# Designing a minibinder against a Kribbella MafI family immunity protein

The target is a MafI family immunity protein from an unclassified Kribbella, and its sequence here may represent a single domain.

Target sequence: MDGDTVQRLRMLAHSLWGRATHDSEAALGDSFDVRVADSLDLVAHGEPGVAFENLAQNVYEFDAPLTESEYRAFAEIGGSQVRARGVVSG

The binder is a helical minibinder of 70 residues.

Starting binder sequence: SILEQLEERRDRLAAAIEEQNIPPDSKAVRGLIFLAVVIRRYRENPDSEEGREMIRRIDEILEELARAAA

Predicted starting complex, target first:
Amino acid sequence: MDGDTVQRLRMLAHSLWGRATHDSEAALGDSFDVRVADSLDLVAHGEPGVAFENLAQNVYEFDAPLTESEYRAFAEIGGSQVRARGVVSG
Amino acid sequence: SILEQLEERRDRLAAAIEEQNIPPDSKAVRGLIFLAVVIRRYRENPDSEEGREMIRRIDEILEELARAAA
Repeated sequence: MDGDTVQRLRMLAHSLWGRATHDSEAALGDSFDVRVADSLDLVAHGEPGVAFENLAQNVYEFDAPLTESEYRAFAEIGGSQVRARGVVSG
Repeated sequence: SILEQLEERRDRLAAAIEEQNIPPDSKAVRGLIFLAVVIRRYRENPDSEEGREMIRRIDEILEELARAAA
């Protein structure tokens, strides 16, 4: 993962900090913000691919709502495999 | 194979999201994002239990979208 993409990943993680996931957190017995912090820690330790994968998984598991720009960021960081509306082959 | 089934579901979910103009703050969109990760993981280290569980999860989303379209 190149440096520009790593910076996009850091920005995405920071935008998700504090996301309103209270009902999911209660049901799972877990904290979304801790999971976001873990992803940022993985980036800081040279594991941005794992950080991205964990972030995508936790957004799903915690039902964290995404803005349009966050959705596009996931698609751009994940390349063509993460299908954004209008991103696949044009 | 489980990988082929995962890839098929990714394509169907992406198509359904586009056809129904599903908003980005939906479980369907979050599911698509996570499914792409699961496919990548499966290619690197196949885990049939994880793959089958993901197929089940995505099939539930696809069924929900199909009911909404009817």

The target's site combines helical residues, including E53, A56, Q57, Y60, E61, E68, Y71 and F74, with loop residues such as D63 through T67 and R85. All structures and binding effects here are computed, with no experimental measurements behind them.

Each mutant is made from, and compared with, the working design, meaning the best binder so far. Substitutions are always in the binder.

## F34->E

Q: F34, in binder helix 2, rests against target Q57 and Y60. How does glutamate fare in its place?

A: Predicted affinity decreases sharply, and no reliable bound arrangement emerges. A charged side chain probably cannot replace the ring's broad packing against these residues. F34 stays.

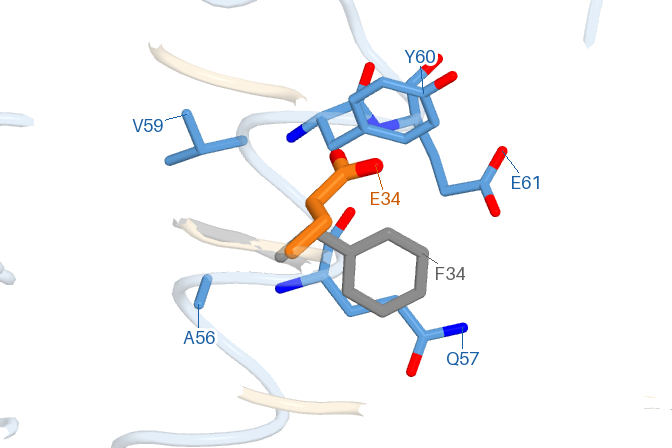
F34->E is laid onto the earlier design's pose near target Q57 and Y60, with the old side chain gray, the new one orange and target residues blue. In every panel, a dashed line is a polar contact in that particular model; the text goes by what most predictions agree on, which may be fewer bonds.

## N21->E/I33->N

Q: Binder loop residue N21 has no stable target contact, while I33 in helix 2 sits against target A56, Y71 and F74. What follows from making them glutamate and asparagine?

A: Computed binding goes down steeply, leaving the binder's placement uncertain. A polar amide would plausibly suit this hydrophobic patch poorly, although the two substitutions are not separated. Neither is kept.

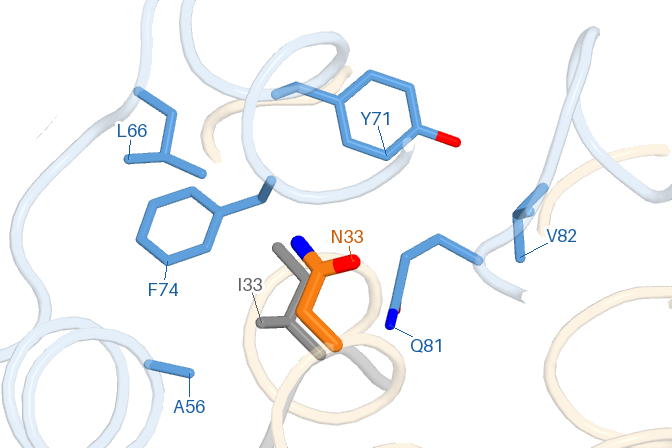
I33->N is shown among target A56, L66, Y71 and F74.

## K27->R/R57->F

Q: Binder K27 in helix 2 and R57 in helix 3 both lean on target Y60, forming salt bridges with target D63 and E61, respectively. What do arginine and phenylalanine do here?

A: This mutant is expected to be a much weaker binder and is dropped. It has no dependable modelled pose. Phenylalanine cannot form the bridge to target E61, which may contribute, but K27->R could share the blame.

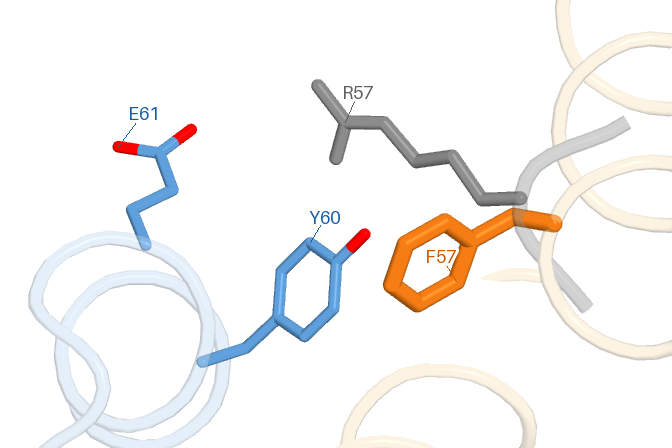
R57->F is shown beside target Y60 and E61.

## I33->V/R40->Y

Q: In binder helix 2, I33 meets target A56, Y71 and F74, while R40 only grazes target F52, E53, G78 and Q81. What happens with valine and tyrosine in their places?

A: The pair is predicted to be very harmful, and the complex cannot be modelled with confidence. Valine may underfill the hydrophobic patch, and tyrosine removes a positive charge near target E53. Either could matter, and the starting design remains the working design.

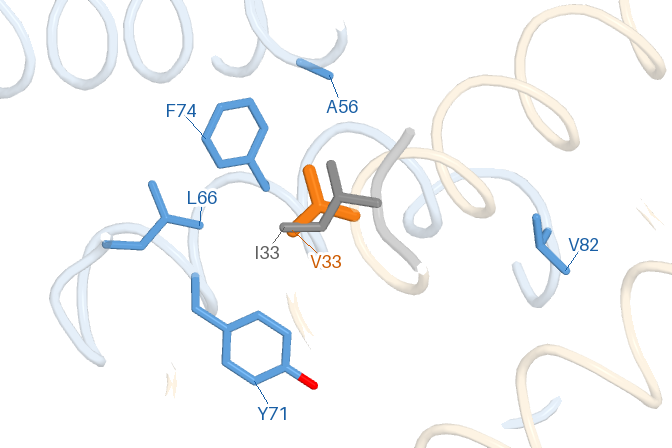
I33->V is shown with target A56, L66, Y71 and F74.

## Q20->L/P24->A

Q: Q20 in binder helix 1 makes no lasting target contact, and P24 in the following loop lies against target E68 and Y71. How do leucine and alanine compare?

A: Predicted affinity increases greatly, and both substitutions enter the working design. L20 stays off the target, A24 keeps proline's partners, and binder D25 gains a backbone-to-backbone hydrogen bond with target L66. Removing proline's rigid ring may let the loop settle into that bond, though leucine could also help by favoring the helix.

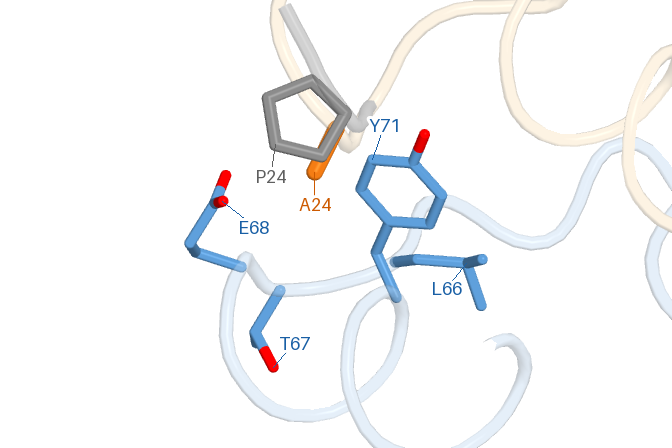
P24->A is shown next to target L66, T67, E68 and Y71.

## E63->D

Q: Binder E63, in helix 3, has no consistent partner on the target. What does shortening it to aspartate do?

A: Computed binding is about unchanged. The aspartate also lacks a target partner, and keeping the same charge away from the interface presumably disturbs little. The working design retains E63.

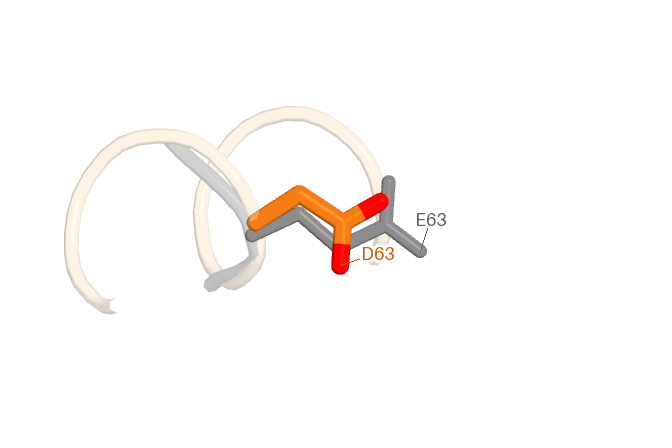
Binder E63->D is shown with no target residue close enough to draw.

## R57->L

Q: Binder R57 reaches from helix 3 to touch target Y60 and pair with target E61. What is the effect of leucine?

A: The substitution is expected to reduce affinity, so R57 stays. Leucine only brushes target Y60, and the salt bridge is gone. Arginine's length and positive charge both seem useful at this aromatic and acidic spot.

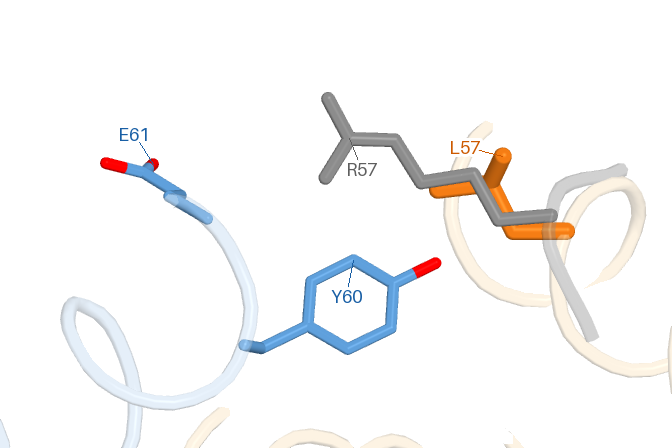
R57->L is shown beside target Y60 and E61.

## I22->V

Q: Binder loop residue I22 makes no persistent contact with the target. How does the smaller valine fare?

A: Computed binding goes up, and V22 joins the working design. Valine makes no persistent contact either, so the contacts do not explain the gain. An indirect effect on loop shape is possible.

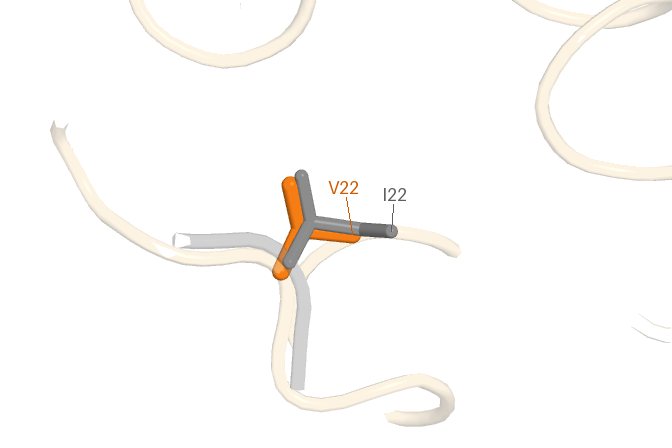
I22->V is shown with no target residue near enough to appear.

## L32->S

Q: L32, in binder helix 2, lightly touches target Y71 and V82. What happens when it becomes a small, polar serine?

A: The change is predicted to be harmless, with no clear gain, and is not carried forward. Serine has no regular target contact, while binder A24 gains a backbone hydrogen bond to target E68. Leucine's glancing contacts probably contribute little.

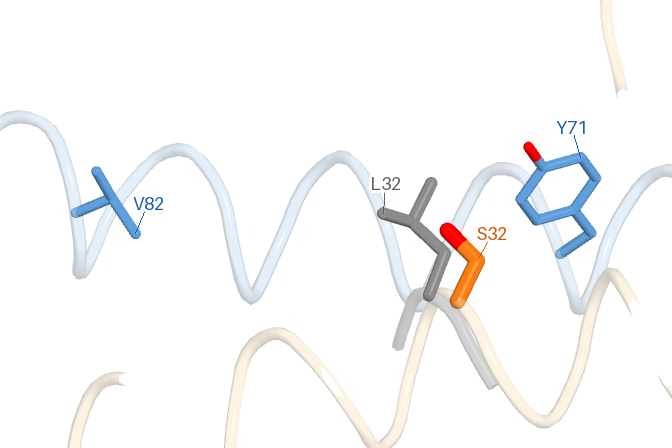
L32->S is shown near target Y71 and V82.

## I33->A

Q: In the working design, I33 of helix 2 nestles against target A56 and F74. What does trimming it to alanine do?

A: Predicted affinity decreases greatly, and the binder has no convincing placement. This lone substitution shows that the position matters in the predictions. Together with the asparagine and valine mutants, it suggests that the patch needs isoleucine's hydrophobic bulk. I33 is retained.

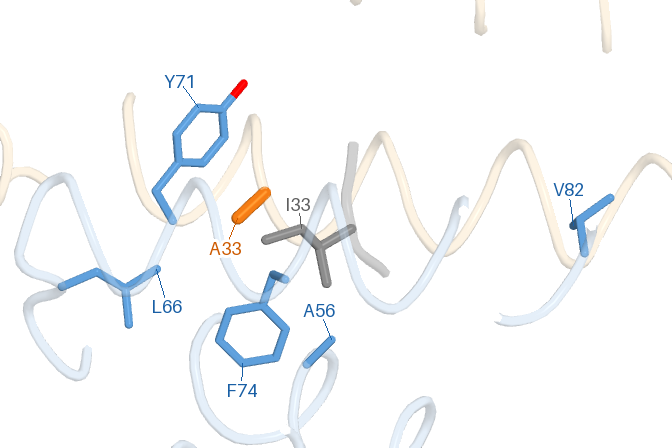
I33->A is shown among target A56, L66, Y71 and F74.

## E18->R/R30->F

Q: E18 in binder helix 1 skims target R85. R30 in binder helix 2 lies along target V59, Y60 and D63 through L66, with a salt bridge to D63. What follows from arginine at 18 and phenylalanine at 30?

A: The pair is expected to reduce affinity severely and is discarded. No trustworthy pose remains. Phenylalanine cannot reproduce the salt bridge, and R18 might repel target R85, so either substitution could be responsible.

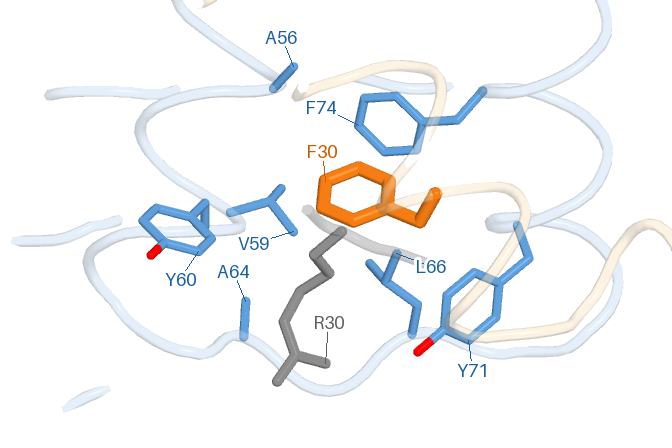
R30->F is shown with target V59, Y60, A64 and L66.

## E18->D/R41->M

Q: Binder E18 just reaches target R85, while R41 in helix 2 contacts target E53, forms a salt bridge with it and hydrogen-bonds to target Q57. How do aspartate and methionine perform?

A: Computed binding goes down a long way, and neither is adopted. D18 now presses against target R85, while M41 hardly meets target E53 and makes neither polar interaction. Losing those interactions is a plausible cause, but the change at 18 may also count.

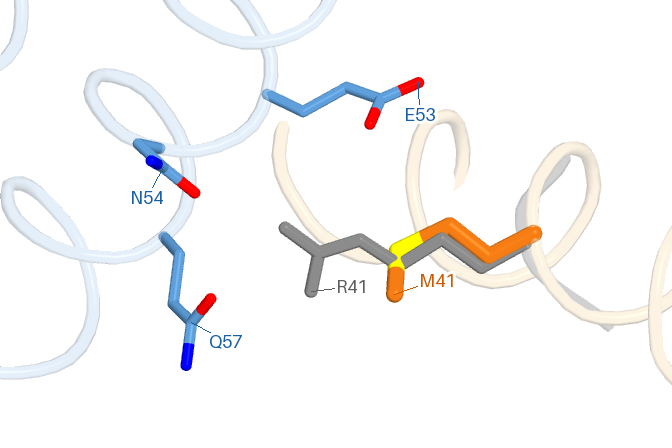
R41->M is shown near target E53, N54 and Q57.

## A36->Y

Q: A36, in binder helix 2, sits against target Q81. What does a much larger tyrosine bring?

A: The mutant is expected to be a weaker binder, so A36 stays. Tyrosine reaches target S80 and V82, but binder D25 loses its backbone bond to target L66, and binder I33 loses contact with target A56. The ring probably nudges the binder out of its seat.

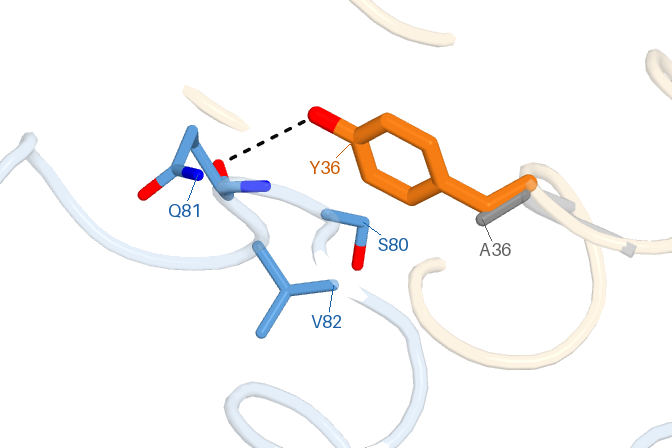
A36->Y is shown beside target S80, Q81 and V82.

## E18->I

Q: Binder E18, in helix 1, has only a faint contact with target R85. What happens with isoleucine there?

A: It is predicted to be very harmful, and E18 is kept. Isoleucine lies against target R85, while a salt bridge that the working design makes between binder R40 and target E53 disappears. Glutamate may help orient the binder indirectly. The arginine and aspartate mutants fit that idea, though each carries a second substitution.

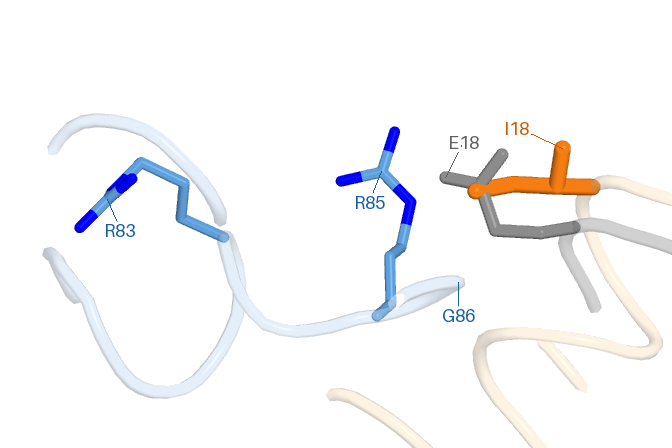
E18->I is shown near target R83, R85 and G86.

## A24->E

Q: Binder loop residue A24 rests on target E68 and Y71. How does glutamate compare?

A: Predicted affinity decreases markedly, so A24 remains. E24 touches the same residues but brings its negative charge close to target E68. Binder D25 loses its bond to target L66, binder I33 its contact with target A56, and binder R40 its bridge to target E53. Repulsion at the loop likely unsettles the wider interface.

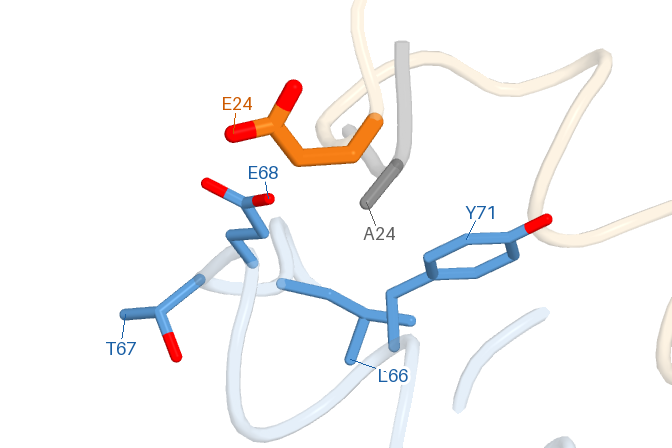
A24->E is shown next to target L66, T67, E68 and Y71.

## V29->F

Q: V29, in binder helix 2, leans against target Y71. What is the effect of an aromatic phenylalanine?

A: Computed binding goes down sharply, and V29 stays. F29 still meets target Y71, but binder A24 no longer does. The larger ring may crowd the loop away from their shared partner.

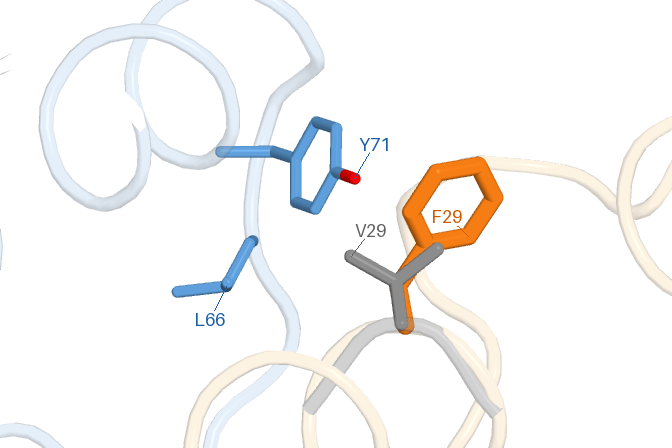
V29->F is shown beside target L66 and Y71.

## The final design and what this target wants

The best design overall carries Q20->L/I22->V/P24->A. It has a confidently modelled interface and is expected to be a much stronger binder than the starting design.

Final binder sequence: SILEQLEERRDRLAAAIEELNVPADSKAVRGLIFLAVVIRRYRENPDSEEGREMIRRIDEILEELARAAA

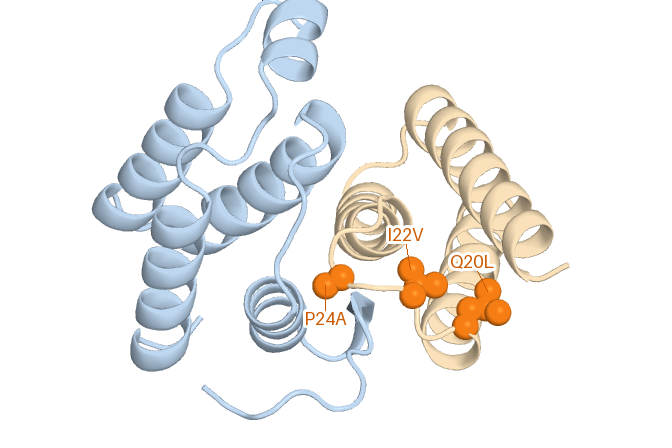
The final complex shows the target in pale blue and the binder in pale orange, with side chains that differ from the start as orange spheres.

The predictions favor a hydrophobic center on binder helix 2: a full-sized isoleucine at 33 against target A56 and F74, and an aromatic ring at 34 against target Q57 and Y60. Around it, long, positive side chains meet the target's acids, with binder R30 bridging to D63, R40 and R41 to E53, and R57 to E61. Of these arginines, only R57 is tested alone.

The predictions also favor compact side chains at binder positions 24, 29 and 36, and a loop that lets binder D25 bond to the backbone of target L66. Binder V22 and E18 are preferred despite little or no direct contact. The changes to avoid are shrinking or adding polarity to the hydrophobic center, removing salt bridges, placing negative charge beside target E68, and putting bulky rings at binder positions 29 or 36.